# Mutations in a helical minibinder against a carboxypeptidase regulatory-like domain

A glutamate stands out from a strand of the target, a carboxypeptidase regulatory-like domain-containing protein, among smaller threonine and alanine side chains. An 82-residue, three-helix minibinder was modelled across this surface and its flanking loops. All structures and effects on binding came from computational prediction, and none was measured.

Target sequence: MHTESHYRSRLGGAGFAWGVALAMTLLMVGCGNEGPARQPISGVITLDGKPLPSGSVTFAPLDGTTAATAEIRDGAYRIGRSEGPAPGRYQVEINAVKPTGKRIKHPDLPSETIEEVRNVIPTSYNVETQLAIVVTPDGENAFPFELTTPRRAASRTRRR

Starting binder: SARPFYRFMYFLYLQFLNYLDEGEYSYARKILKRFERFLRFYKRRYRDDDDDVDEYVRKFRRMYRYMRRLMRRYMRRRRRRR

This is the structural model for those sequences.
């Protein structure tokens, strides 16, 4: 008599009803519905010790769903919170694509020309990048990048 | 705003064309793969941003298909010459 009625009324009655109502209330508040909030991100970028005058920095998600791209101006980049990445791990590409002042043949249309361009950032920081960061929620998310031109990369631009 | 991303994608395209002209086919292929990957990220990142997103997605998809055809054409011609 006492064991089953005491045992079942205690677990199934008020405790279950209150627990379900609380869980439903928390879901209705919806803090998790928005997903991780976007974060600001900023930093300074140098190439061979000098501020990079212009270019782009791009954050490609490794474990999230958002990418972000900022222009580099006077050695700095900044993305505000509303446009910034969600928290997570990111691979970083840095590019500074500049016209050389020359024209080259269009690779598909031989009677046409296109601008010759050169990425002044070594391929090890873009097409072959190993740069990575972790964006944290409500963190400063300030990431400097000190880039260097290896001798091997510099010799490639001068090939006979 | 998606404007910095549009510039980034266009510069990938220009670099691809320049690498093809230089005979740097390994780098051209890596850019081609990055172009497609970033296009997927762009679609996801900006799908609710404005009404022009679908137009730019279609434009970049056409550019990607063109880059692929051009890459295949160059690799086929290189094999014949070698």
């Amino acid at each position: 008599m006492h064991t089953e009625s005491h045992y079942r009324s205690r677990l199934g009655g008020a405790g279950f009803a209150w627990g379900v109502a609380l869980a439903m209330t928390l879901l209705m508040v919806g803090c998790g519905n928005e997903g991780p909030a976007r974060q600001p991100i900023s930093g300074v970028i140098t190439l061979d010790g000098k501020p990079l005058p212009s270019g782009s920095v791009t954050f490609a998600p490794l474990d999230g769903t958002t990418a972000a791209t900022a222009e580099i101006r006077d050695g700095a980049y900044r993305i505000g919170r509303s446009e910034g990445p969600a928290p997570g791990r990111y691979q970083v590409e840095i590019n500074a694509v500049k016209p050389t002042g020359k024209r080259i043949k269009h690779p598909d249309l031989p009677s046409e020309t296109i601008e010759e361009v050169r990425n002044v950032i070594p391929t090890s920081y873009n097409v072959e990048t190993q740069l990575a960061i972790v964006v944290t929620p409500d963190g400063e998310n300030a990431f400097p990048f000190e880039l260097t031109t290896p001798r091997r990369a510099a010799s490639r631009t001068r090939r006979r | 705003s998606a404007r910095p991303f549009y510039r980034f994608m266009y510069f990938l395209y220009l670099q691809f064309l320049n690498y093809l002209d230089e005979g740097e086919y390994s780098y051209a292929r890596k850019i081609l793969k990055r172009f497609e990957r970033f296009l997927r990220f762009y679609k996801r990142r900006y799908r609710d941003d404005d009404d022009d997103v679908d137009e730019y997605v279609r434009k970049f998809r056409r550019m990607y298909r063109y880059m692929r055809r051009l890459m295949r054409r160059y690799m086929r011609r290189r094999r014949r010459r070698r």

Each design mutated the incumbent, the best binder up to that point, and was compared with it.

## 1. Arginine 44 to phenylalanine

With arginine 44 changed to phenylalanine, the predicted interaction was essentially undisturbed. Both side chains rested on target Thr65 from the binder's second helix, suggesting that this loop contact did not need a positive charge. The starting binder remained the incumbent.

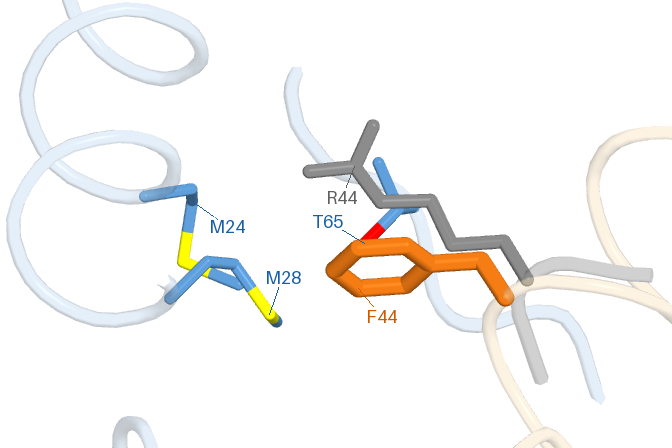
Arginine 44 to phenylalanine near target Thr65, with the old side chain gray, the new one orange and target residues blue. Each close-up shows one of several predicted models, with close polar atoms joined by dashes; the description keeps to bonds found in a majority of the models.

## 2. Phenylalanine 41 to isoleucine

In silico, phenylalanine 41 to isoleucine lowered affinity for the target. The ring, on the second helix, had covered target Pro61 and Ala67, whereas isoleucine reached only Pro61. Binder Gln15, Asp21 and Phe38 also lost packing contacts. A shorter, branched side chain probably could not span this patch, and phenylalanine was retained.

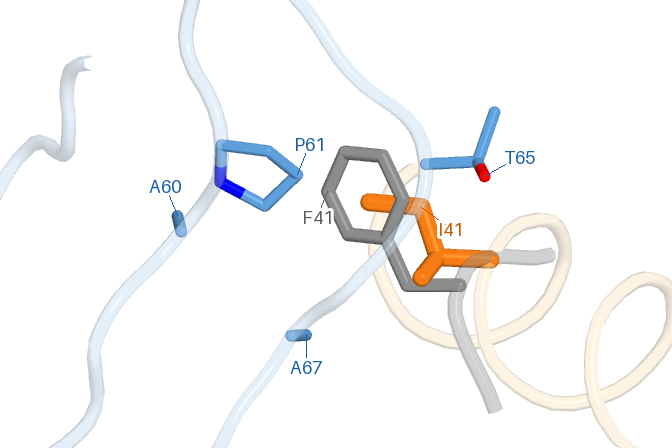
Phenylalanine 41 to isoleucine beside target Ala60, Pro61, Thr65 and Ala67.

## 3. Mutations at positions 19, 24, 38 and 73

With tyrosine 19 to asparagine, glutamate 24 to arginine, phenylalanine 38 to glutamate and arginine 73 to lysine in place, the binder was predicted to bind far worse. It could not be placed reliably on the target and was discarded.

Binder Tyr19 and Glu24 had made little or no contact, while Arg73 had paired with target Asp108. Phe38 had packed on target Thr58, Ala60 and Glu93, so glutamate there would replace a ring with a like charge beside Glu93. This was a plausible cause, though not an isolated one.

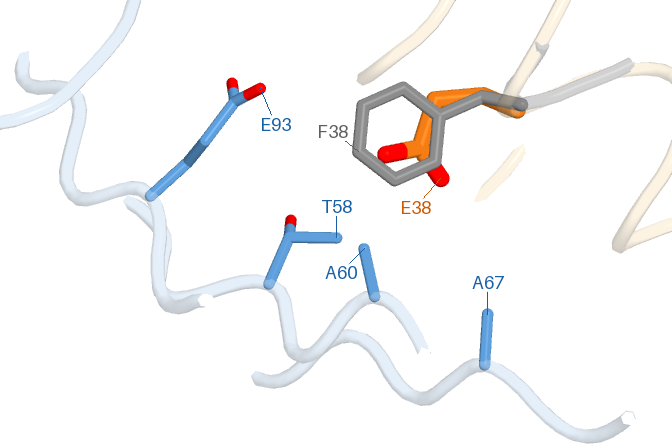
Phenylalanine 38 to glutamate, laid onto the earlier pose, with target Thr58, Ala60, Ala67 and Glu93.

## 4. Phenylalanine 11 to threonine

For phenylalanine 11 to threonine, predicted binding improved relative to the incumbent. Both residues packed on target Val97 from the first helix, and the gains appeared nearby. Binder Phe8 reached target Thr69, while binder Gln15 and Tyr19 formed hydrogen bonds to target Asn95 and Asn119, respectively. Removing bulk may have let the helix settle against these polar groups. This design became the incumbent.

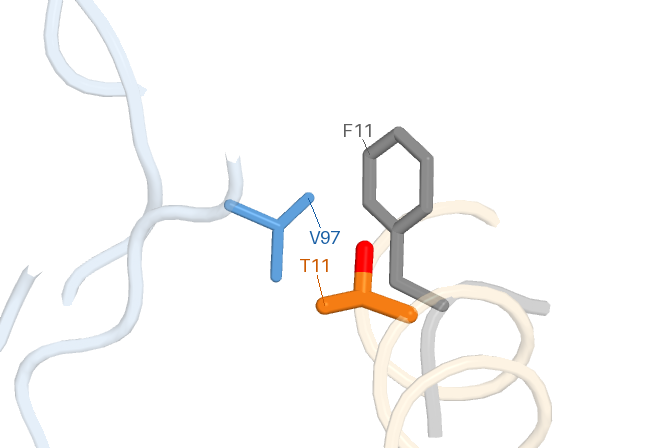
Phenylalanine 11 to threonine beside target Val97.

## 5. Asparagine 18 to glutamate

The binder with asparagine 18 to glutamate was predicted to underperform the incumbent. Asparagine, on the first helix, had packed on target Val117 and hydrogen-bonded to its backbone; glutamate lay against target Arg118 instead. Binder Thr11 and Gln15 lost target Val97, and Gln15 lost its hydrogen bond to target Asn119. In this background, new packing elsewhere apparently failed to compensate, and the mutation was not adopted.

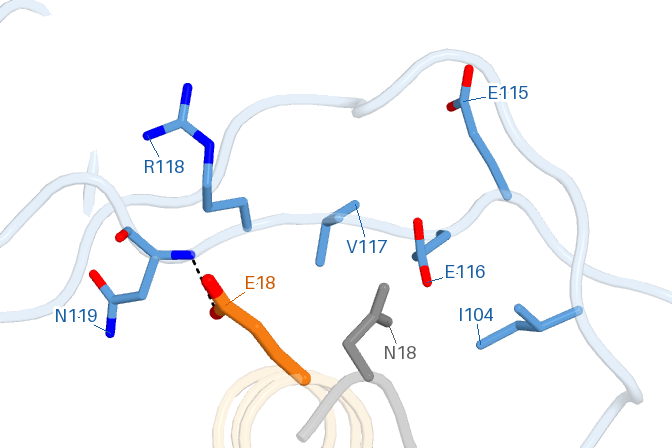
Asparagine 18 to glutamate near target Val117, Arg118 and Asn119.

## 6. Mutations at positions 5, 7, 8 and 18

Due to phenylalanine 5 to tryptophan, arginine 7 to histidine, phenylalanine 8 to leucine and asparagine 18 to glutamate, the modelled interaction was reinforced. All four lay on the first helix and were carried forward.

Tryptophan covered target Ala67 and Thr69, where phenylalanine had only grazed Thr69. Histidine gave up a salt bridge to target Glu71 but packed on it and Ser56, hydrogen-bonded to the Gly55 backbone and removed a like-charge approach to target Arg73. Leucine preserved the packing on target Thr58 and Thr69. Glutamate now hydrogen-bonded to the backbone and side chain of target Asn119. Since it had been unfavorable alone, its effect may have depended on its neighbors, or their gains may have outweighed it.

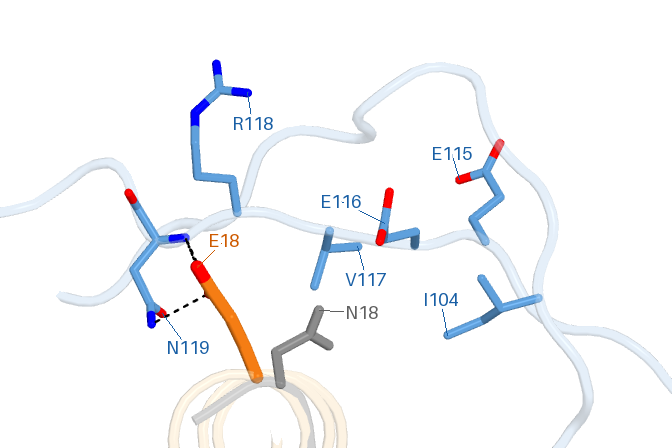
Asparagine 18 to glutamate in design 6, near target Val117, Arg118 and Asn119.

## 7. Arginine 34 to leucine

In silico, arginine 34 to leucine sharply lowered affinity, and the binder adopted a different pose. From the second helix, arginine had formed a salt bridge with target Glu93 and hydrogen bonds to the backbone of Asn126 and Val127. Leucine could supply neither and only brushed target Glu93 and Asn95. The long, charged side chain appeared to anchor the binder, and it was retained.

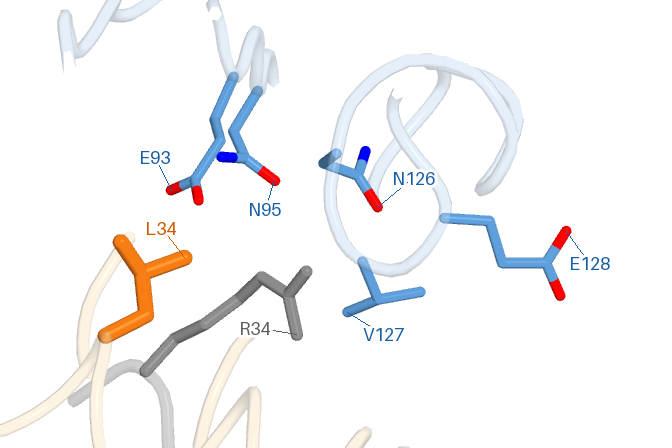
Arginine 34 to leucine among target Glu93, Asn95, Asn126 and Val127.

## 8. Phenylalanine 38 to tyrosine

With phenylalanine 38 to tyrosine in place, predicted binding was about the same. The ring still lay on target Thr58 and Ala60, while a hydrogen bond replaced the packing on target Glu93. That bond may only have repaid the cost of taking the polar groups out of water. The incumbent stood.

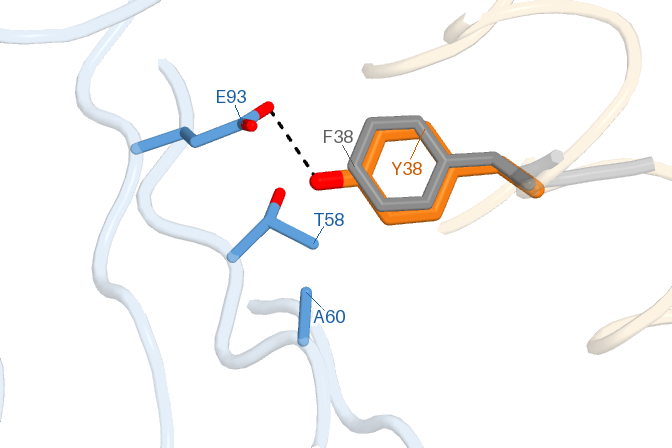
Phenylalanine 38 to tyrosine beside target Thr58, Ala60 and Glu93.

## 9. Mutations at positions 3, 5, 37 and 44

For arginine 3 to glutamine, tryptophan 5 to threonine, arginine 37 to glutamate and arginine 44 to leucine, predicted binding deteriorated greatly. The pose changed, and the design was rejected.

The three arginines had touched the target only lightly. Binder Trp5 had covered target Ala67 and Thr69, whereas threonine hydrogen-bonded to target Glu71 in the new pose. Loss of the large ring was a likely contributor, but its effect could not be separated from the substantial loss of positive charge.

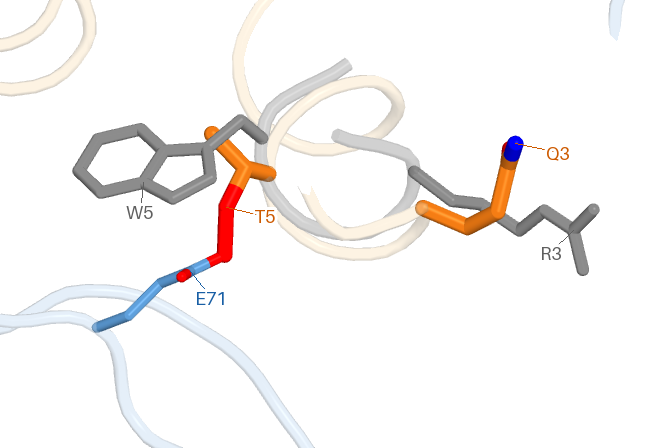
Tryptophan 5 to threonine and arginine 3 to glutamine near target Glu71, with the old binder laid onto the new pose.

## 10. Aspartate 52 to glutamate

The binder with aspartate 52 to glutamate was predicted to match the incumbent, which was kept. Neither residue made steady contact with the target from this third-helix position, and the charge was conserved. Elsewhere, binder Asp21 came near the like-charged target Glu116 without evident cost.

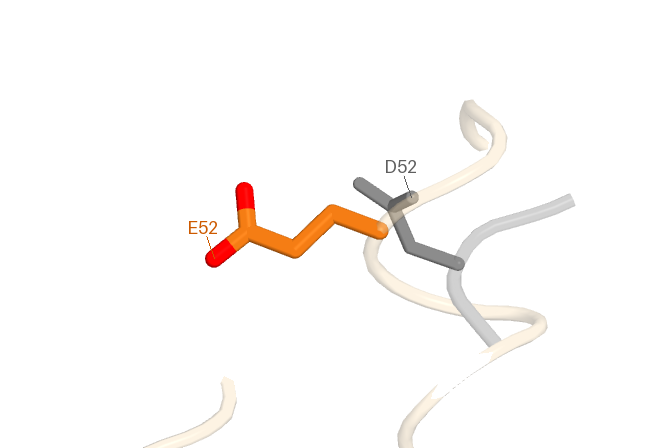
Aspartate 52 to glutamate, with no target residue close enough to be drawn.

## 11. Proline 4 to alanine

The change of proline 4 to alanine left the modelled interaction largely undisturbed. Near the start of the first helix, proline had packed on target Thr69 and Ala70, and alanine kept only Thr69. The Ala70 contact therefore seemed dispensable, but the incumbent stood.

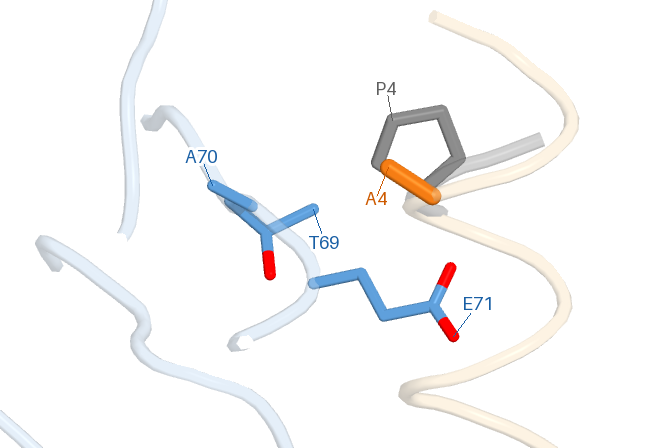
Proline 4 to alanine beside target Thr69, Ala70 and Glu71.

## 12. Arginine 45 to leucine

In silico, arginine 45 to leucine did not appreciably alter affinity. This second-helix arginine had formed a salt bridge with target Glu83 and a hydrogen bond to the Ser82 backbone, but it also pressed against target Arg38. Leucine made only glancing contacts. Lost attraction and relieved repulsion may have cancelled, and the mutation was not carried forward.

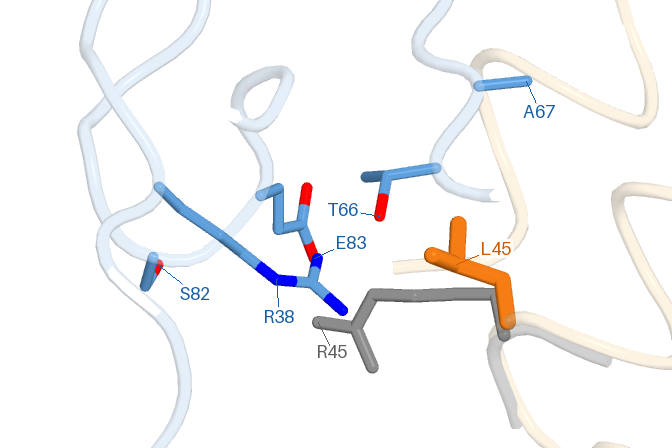
Arginine 45 to leucine near target Arg38, Ser82 and Glu83.

## 13. Mutations at positions 7, 19, 30 and 69

With histidine 7 to tyrosine, tyrosine 19 to leucine, lysine 30 to leucine and arginine 69 to histidine in place, the binder was predicted to bind worse. The pose shifted, and the design was set aside.

Tyr7 packed much as histidine had but lacked the hydrogen bond to target Gly55, and Leu19 no longer reached target Asn119. The mutations at 30 and 69 removed salt bridges to target Glu128 and Asp108, respectively. Binder Gln15 and Glu18 also lost hydrogen bonds. The combined polar losses offered an explanation, although no single mutation could be blamed.

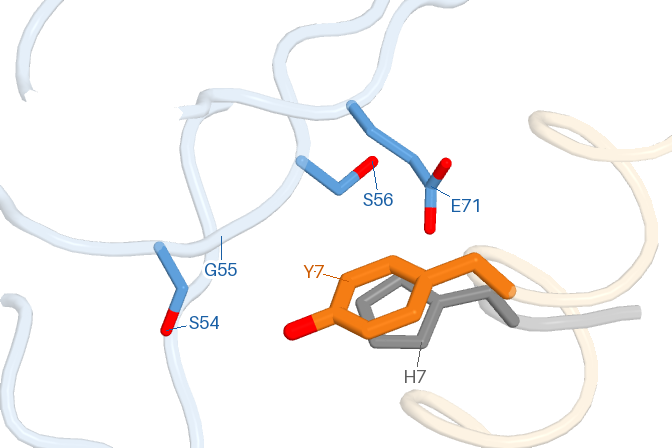
Histidine 7 to tyrosine beside target Gly55, Ser56 and Glu71.

## 14. Mutations at positions 3, 14, 17 and 27

For arginine 3 to methionine, leucine 14 to isoleucine, leucine 17 to glutamine and tyrosine 27 to glycine, predicted binding deteriorated markedly, and the incumbent was kept.

Position 3 stayed peripheral, and Ile14 still packed on target Val117. However, Gln17 lost target Pro107, and Gly27 lost target Thr123 and Val127. The pose shifted, and binder His7 lost its contacts. Removing nonpolar packing from two helices probably contributed, and glycine may also have loosened the second helix.

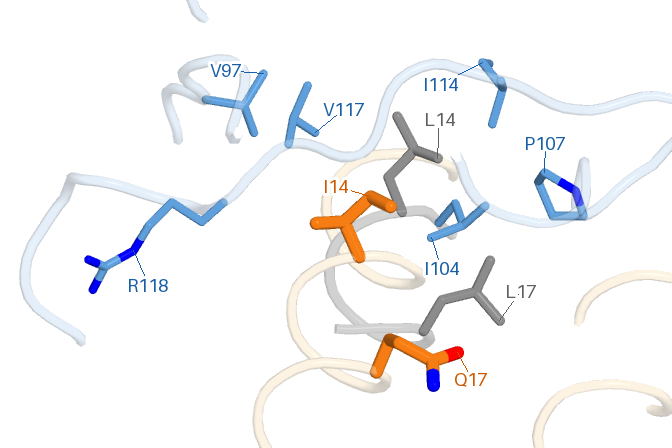
Leucine 14 to isoleucine and leucine 17 to glutamine near target Pro107, Ile114 and Val117.

## 15. Mutations at positions 11, 27, 37 and 45

The binder with threonine 11 to aspartate, tyrosine 27 to phenylalanine, arginine 37 to lysine and arginine 45 to methionine was predicted to fall far below the incumbent. No reliable pose emerged, and it was discarded.

The mutations at 27 and 37 were conservative, and position 45 had tolerated leucine. Binder Thr11 by then only skimmed target Asn95 and Val97, but aspartate may have brought a poorly solvated charge against them. Without a pose or a single-mutation design, this remained conjecture.

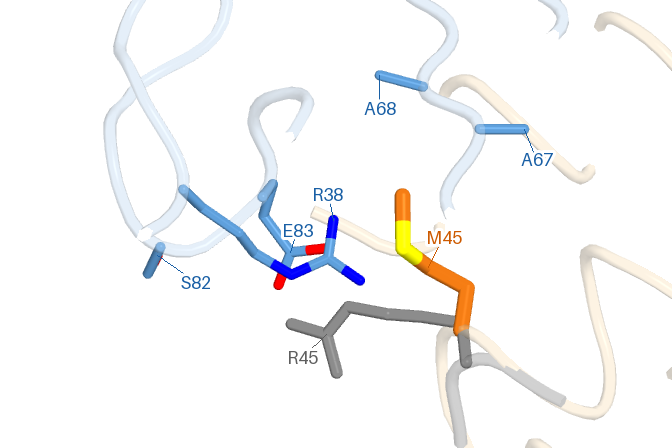
Arginine 45 to methionine, laid onto the earlier pose, near target Arg38, Ser82 and Glu83.

## The resulting binder

Design 6 was the best overall, with a confidently modelled interface and far better predicted binding than the start. It carried Trp5, His7, Leu8, Thr11 and Glu18, all on the first helix.

Final binder: SARPWYHLMYTLYLQFLEYLDEGEYSYARKILKRFERFLRFYKRRYRDDDDDVDEYVRKFRRMYRYMRRLMRRYMRRRRRRR

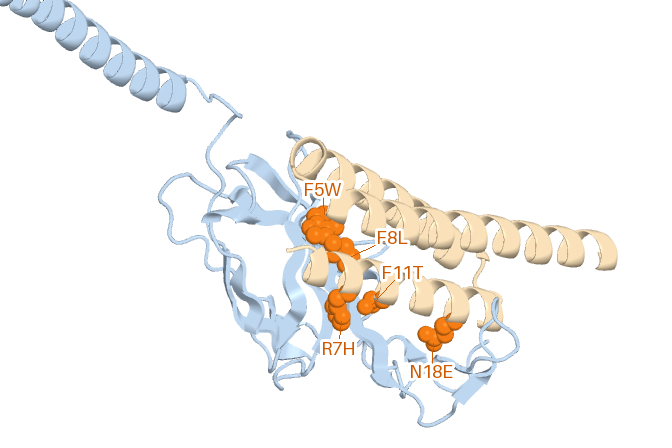
The final complex, with the target pale blue, the binder pale orange and side chains that differ from the start as orange spheres.

## What the predictions favored

Single mutations gave the clearest guidance. The predictions favored arginine at binder position 34, bridging target Glu93 and the neighboring loop backbone, and an aromatic ring at 41, spanning target Pro61 and Ala67. Either phenylalanine or tyrosine suited position 38, over target Thr58 and Ala60. At 11, small, neutral threonine was preferred to phenylalanine, apparently letting binder Gln15 reach target Asn95.

Grouped mutations gave weaker support for a large ring at 5, hydrogen-bonding histidine at 7, leucine at 8, nonpolar packing at 17 and 27, and positive charges at 30 and 69. Positions 4, 44, 45 and 52 each tolerated a substitution.

The predictions argued against aliphatic replacements at 34 and 41, against introducing glutamate at 18 without the accompanying first-helix mutations and, more tentatively, against acidic side chains at 11 and 38.